Side-chain substitutions in a minibinder against phosphocarrier protein NPr

The target is phosphocarrier protein NPr, with the sequence: MALRTLNITNIKGLHARASAKFVETVEKFDAQAEASRDGMSADGDSIMGLLMLAASKGTSIEVETKGSQADQLMDALDALVSDKFGEGD

The starting design is a 72-residue minibinder: SVEEKRRRLREVTLAFERAIAALLDIIKLLYALVRGDGRLRRKVKRLKRRAGRIVEDMIDLLEAIQAAIDAQ

Computed backbone of the complex, before any changes:
């Protein structure tokens, strides 16, 4: 199990394409993720749940990973978010 | 023309983003409306899951269309 705060720095924040990339990343690992913000939480494989967090630029999300590849998943999610979800803004 | 196809794809993408925002608002309102009714709350949760699958499929399709245009 791993727990980290990931800072949202891309212009559009955790919007549809970013949320989809988050879900796709979670699906690559034998692990589960949960993201939360301001007392709301979402399963990391739920694109609608992630969208409902409304994590805009300048906010952060708390991410928890569990499972056999929890650490690898966390590193991948951290890298994805740090890379602004591949958005060259 | 490729430029026209790109313009139309941007229009569809913007419409889709507006639809997602509206759907999120509807789901939030539904949860508030069914507060205290476990049976209806489970139906809203199921609707949310189904909507998520549709959104994912549309994102995949829009990306595939973009790739096809870029290959021209």
């Amino acid at each position: 199990m791993a727990l980290r705060t990931l800072n949202i720095t891309n212009i559009k924040g955790l919007h549809a394409r970013a949320s989809a990339k988050f879900v796709e990343t979670v699906e690559k690992f034998d692990a589960q993720a949960e993201a939360s913000r301001d007392g709301m939480s979402a399963d990391g494989d739920s694109i609608m749940g992630l969208l409902m967090l409304a994590a805009s630029k300048g906010t952060s999300i708390e991410v928890e990973t569990k499972g056999s590849q929890a650490d690898q998943l966390m590193d991948a999610l951290d890298a994805l978010v740090s890379d602004k979800f591949g958005e060259g803004d | 023309s490729v430029e026209e196809k790109r313009r139309r794809l941007r229009e569809v993408t913007l419409a889709f983003e507006r639809a997602i925002a509206a759907l999120l608002d509807i789901i939030k309102l539904l949860y508030a409306l069914v507060r205290g009714d476990g049976r209806l709350r489970r139906k809203v949760k199921r609707l949310k899951r189904r909507a998520g699958r549709i959104v994912e499929d549309m994102i995949d399709l829009l990306e595939a269309i973009q790739a096809a245009i870029d290959a021209q």

All structures and binding outcomes described here are computed predictions, not measurements.

The first trial makes two substitutions in the binder's second helix, A51L and E56R, and predicted affinity improves over the starting design. Binder E56 lies against target I47, with its negative charge close to that of target E27. Arginine turns this likely repulsion into a salt bridge. Binder position 51 only grazes target M48 as either alanine or leucine, and binder L23 loses its contact with that methionine. The charge reversal is the more obvious explanation, although neither substitution is tested alone. This variant becomes the working design.

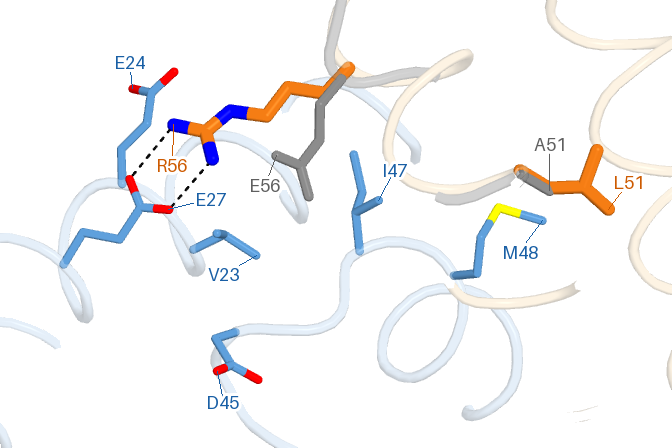
Substitutions A51L and E56R, with old side chains in gray, new ones in orange, and target residues, including E27, I47 and M48, in blue. Here and below, any dashes link polar atoms that lie close in one sampled model; only those that persist from model to model count as bonds in the text.

The second trial combines I27L with K48E, and modelled binding rises sharply. On the binder's first helix, I27 touches target M52, whereas leucine reaches both M48 and M52. On the second helix, K48 rests against target M48, whereas glutamate forms a hydrogen bond with target S46. Binder K45 also gains a salt bridge to target D43. Both the fuller hydrophobic packing and the new polar pairs may contribute, and the two substitutions are carried forward together.

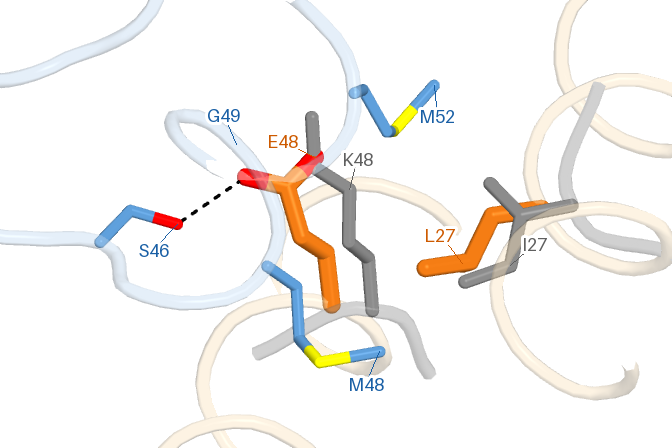
Substitutions I27L and K48E beside target S46, M48, G49 and M52.

What K45N does to predicted binding is weaken it. Asparagine, shorter than lysine and uncharged, gives up the salt bridge from the binder's second helix to target D43 and finds no lasting partner. Farther along, binder I59 gains contact with target A20, while binder E63 no longer lies against target R17. The lost charge pair is the likeliest cause, and K45 stays.

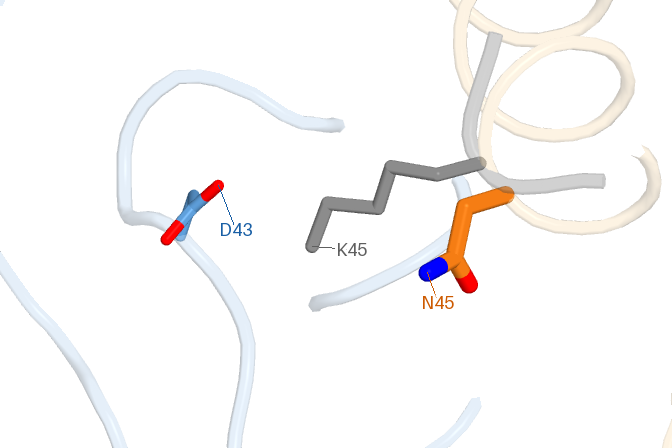
Substitution K45N beside target D43.

The E48H variant is assessed next, and its computed binding is far weaker than that of the working design. Binder E48 hydrogen-bonds to S46 in a target loop, but the histidine variant cannot be placed reliably on the target, so its contacts are unknown. A carboxylate may suit the serine hydroxyl better than a bulkier, mostly neutral ring does. E48 is kept.

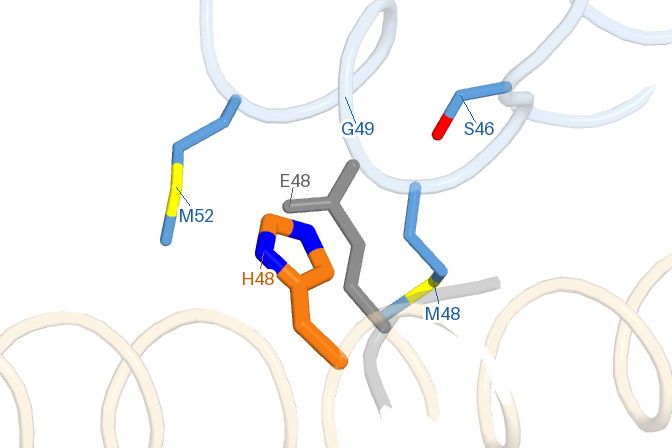
Substitution E48H with target S46, M48, G49 and M52.

With R56H, predicted affinity remains about that of the working design. Histidine gives up arginine's salt bridge to target E27 and its contact with I47. Instead it settles against target A20, V23 and E24 and forms a hydrogen bond to E24. One set of interactions appears to compensate for the other, so the salt bridge is not the only way to satisfy this site. The working design keeps R56.

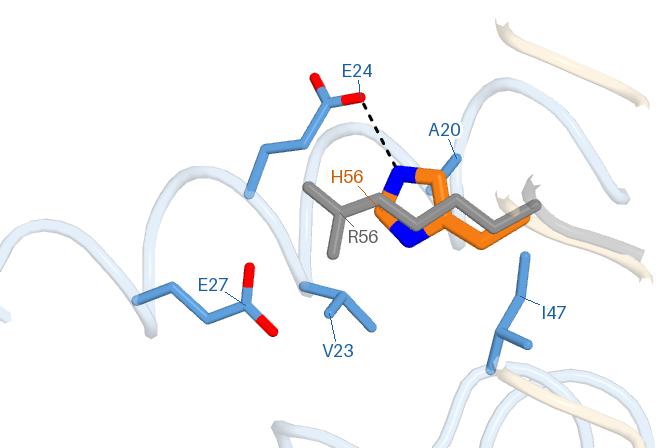
Substitution R56H among target A20, V23, E24, E27 and I47.

The sixth trial pairs L51R with E63Q, both in the second helix, and modelled binding drops steeply. Beforehand, binder L51 lightly brushes target M48, and binder E63 lies along target R17 in a salt bridge. The variant has no dependable bound arrangement. Placing a charge beside methionine could be costly, as could neutralizing the partner of R17, but the trial cannot separate the two. Neither substitution is kept.

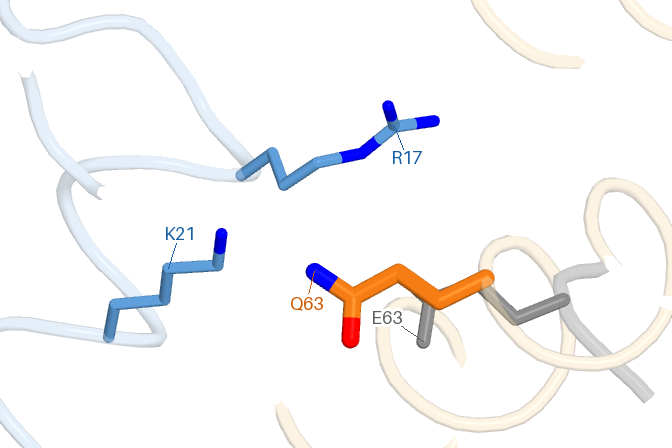
Substitution E63Q near target R17 and K21.

The joint effect of I20F and R49V is to weaken predicted binding greatly. In the binder's first helix, I20 only skims target A16 and L51, while phenylalanine presses against both and against M48. In the second helix, valine loses the salt bridges that R49 makes with target D43 and D45. The ring may crowd the interface, the lost charge pairs may matter, or both. The working design is unchanged.

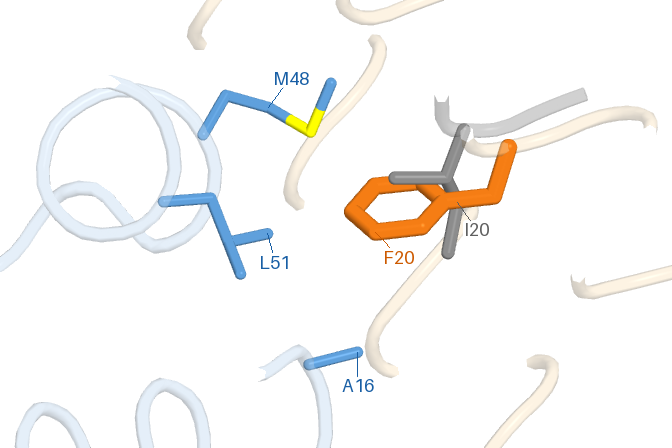
Substitution I20F with target A16, M48 and L51.

Next comes the R56Y variant, whose computed binding is weaker than that of the working design. Like histidine, tyrosine exchanges the contacts with target E27 and I47 for packing against A20 and E24 and a hydrogen bond to E24. Binder V55 also picks up target I47. Tyrosine lacks histidine's contact with target V23, and its larger ring may fit less well, though such similar contacts do not fully explain the difference. R56 remains.

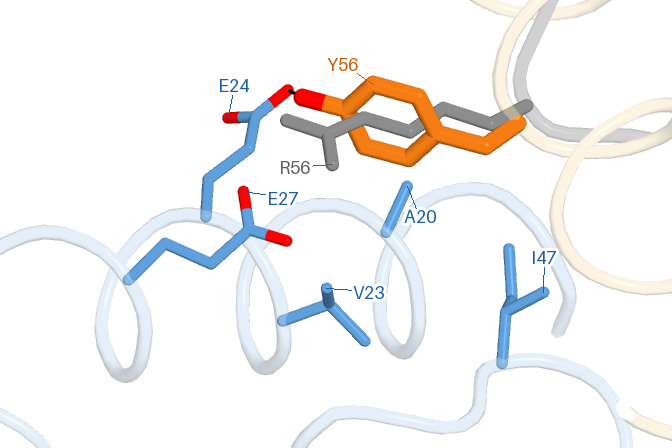
Substitution R56Y among target A20, V23, E24, E27 and I47.

With L24W, in the first helix, predicted affinity falls far below that of the working design. Leucine sits against target M48 and L51, whereas tryptophan meets M48, G49 and M52. Binder I20 gains contact with target M48, and binder V55 with target I47. Despite these additions, the large indole probably forces the binder to sit differently on the target helix. The substitution is dropped.

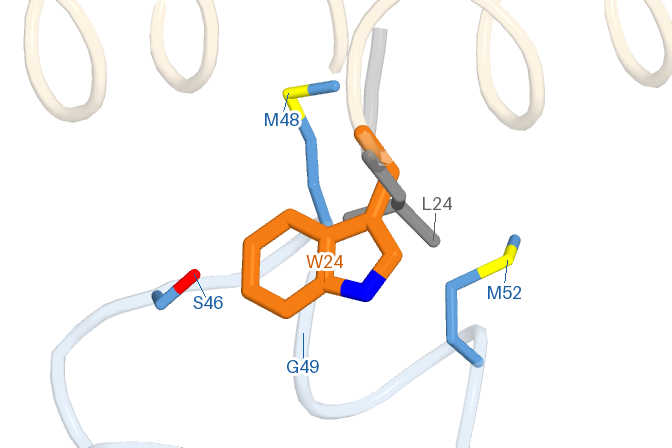
Substitution L24W, with the old binder superimposed on the new pose, beside target S46, M48, G49 and M52.

The tenth trial makes D37S, and modelled binding holds about steady. This position lies in the loop between the binder's helices, and neither aspartate nor serine engages the target consistently. That presumably explains why removing the charge matters so little. D37 is retained.

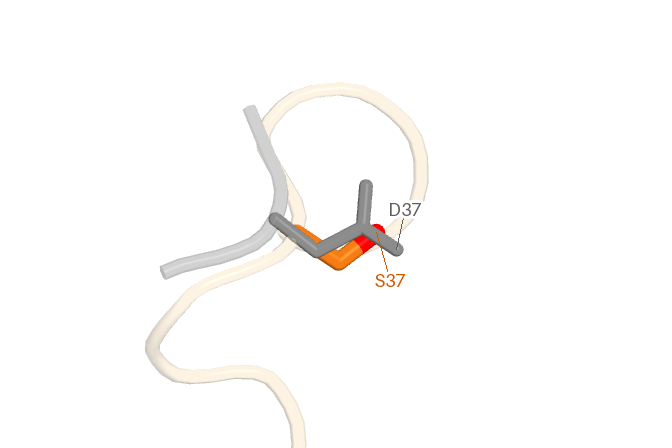
Substitution D37S, with no target residue near enough to be shown.

What V55F does to predicted binding is weaken it severely. Both valine and phenylalanine at this second-helix position touch target M48, so the contacts alone do not account for the loss. A reasonable inference is that the space beside the methionine accommodates a compact branched side chain but not an aromatic ring. V55 stays.

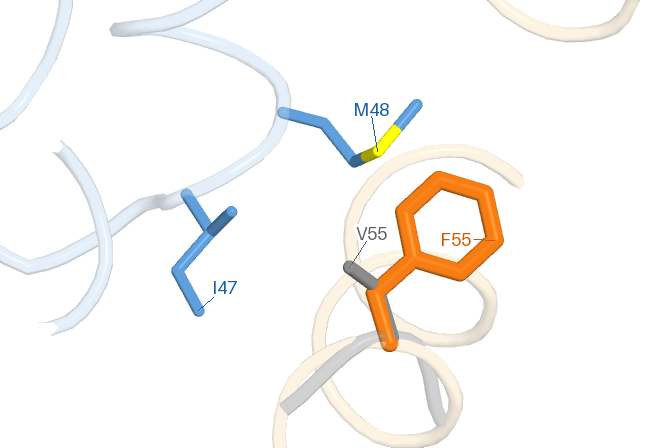
Substitution V55F beside target I47 and M48.

For the L24A variant, computed binding is stronger than that of the working design. Alanine keeps the contact with target L51 and trades M48 for M52. Elsewhere, binder I20 now meets target A16, binder K28 meets target M40, and binder L51 rests on target M48, although binder V55 loses touch with it. Taken with the tryptophan result, this suggests that a small residue at position 24 lets its neighbors settle onto the target. A24 enters the working design.

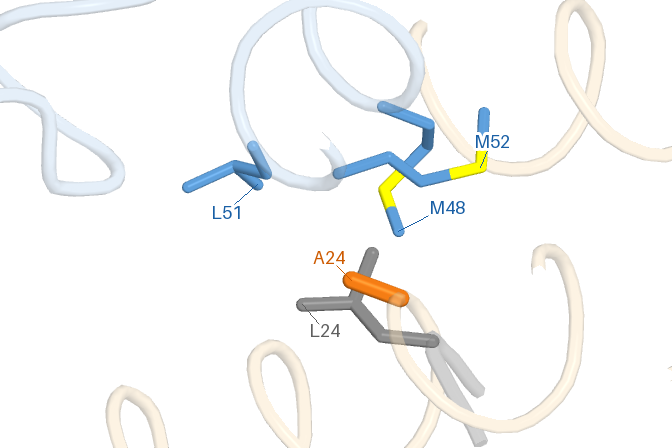
Substitution L24A with target M48, L51 and M52.

With R49N, predicted affinity is essentially retained. In the present working design, binder R49 no longer holds its earlier salt bridges or any other persistent target contact, and asparagine makes only a glancing approach to target S46. There seems to be little to lose or gain here, though that need not have been true before L24A. R49 is left in place.

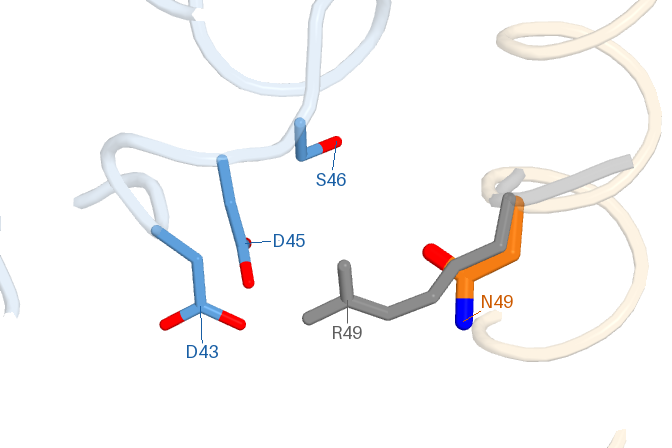
Substitution R49N near target D43, D45 and S46.

The fourteenth trial introduces I59D in the second helix, and modelled binding drops sharply. Isoleucine makes a hydrophobic contact with target A16. Aspartate lies against target R17 instead, but also brings a negative charge close to target E24. Lost nonpolar packing and added repulsion probably outweigh a new contact between binder V55 and target I47. I59 is kept.

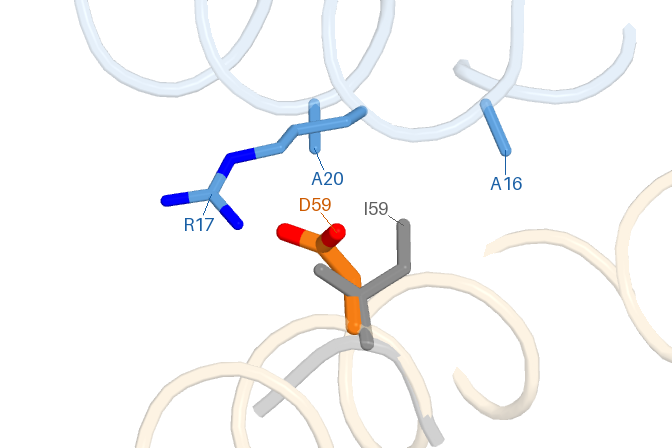
Substitution I59D beside target A16, R17 and A20.

The effect of I20A is to strengthen predicted binding. Isoleucine rests on target A16, while alanine only brushes A16, M48 and L51. The gains appear about a turn earlier in the binder's first helix: F16 meets target A16, and E17 lies against target H15 and hydrogen-bonds to the backbone of A16. As at position 24, trimming a side chain seems to let others engage. A20 is carried forward.

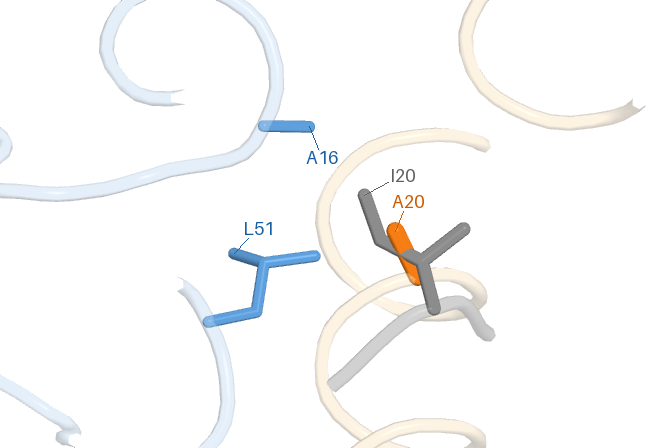
Substitution I20A with target A16 and L51.

For the E17F variant, computed binding is far weaker than that of the working design. Glutamate hydrogen-bonds to target H15 and to the backbone of A16. Phenylalanine touches target H15, A16 and R17, but its ring can make neither bond. Contacts also disappear between binder F16 and target A16, binder V55 and target M48, and binder I59 and target R17. The hydrogen bonds probably help to position the binder as a whole, and E17 stays.

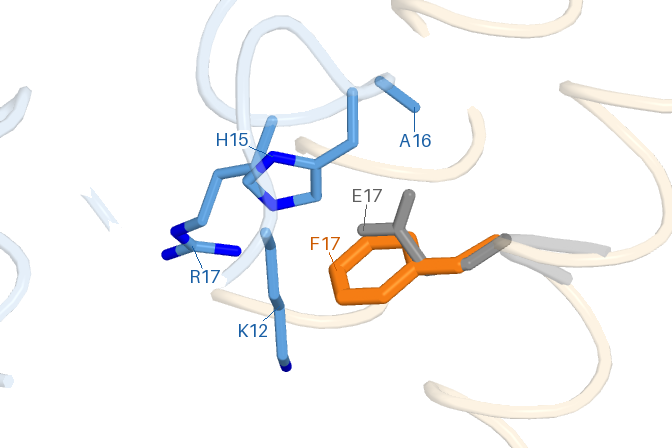
Substitution E17F among target K12, H15, A16 and R17.

The best design of the series carries I20A, L24A, I27L, K48E, A51L and E56R. Its interface is modelled with confidence, and it is predicted to bind far more strongly than the starting design.

Its sequence is: SVEEKRRRLREVTLAFERAAAALADILKLLYALVRGDGRLRRKVKRLERRLGRIVRDMIDLLEAIQAAIDAQ

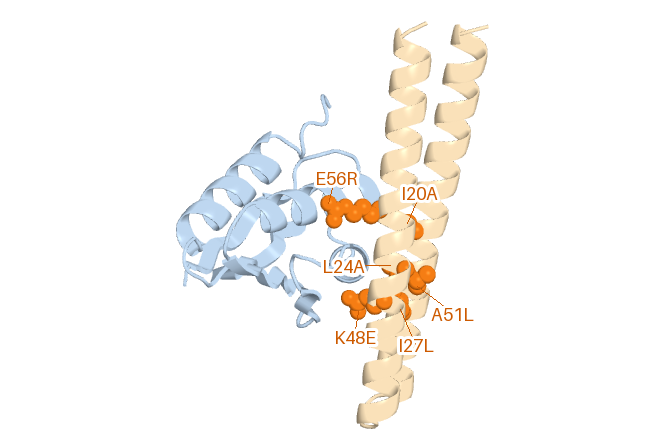
The whole final complex, with the target in pale blue, the binder in pale orange, and side chains that differ from the starting design as orange spheres.

Against NPr, the predictions favor a close-fitting hydrophobic center over target M48, L51 and M52. Binder L27, Y31, L51 and V55 cover the two methionines, and K28 extends the contact to target M40. Binder positions 20 and 24 do best with alanine, apparently because it leaves room for their neighbors, while position 59 favors a nonpolar side chain against target A16 and R17.

Around this center, the predictions favor matched polar partners: glutamate at binder position 17 for target H15 and the A16 backbone, glutamate at 48 for target S46, and lysine at 45 for target D43. Binder position 56 accepts either arginine facing target E27 or histidine facing target E24. Binder E63 pairs with target R17, although its contribution is not isolated. The changes to avoid are large aromatic rings at binder positions 24 and 55, and possibly 20, tyrosine at 56, acidic side chains at 59 and probably 56, and replacements that remove the polar pairings at 17, 45 or 48.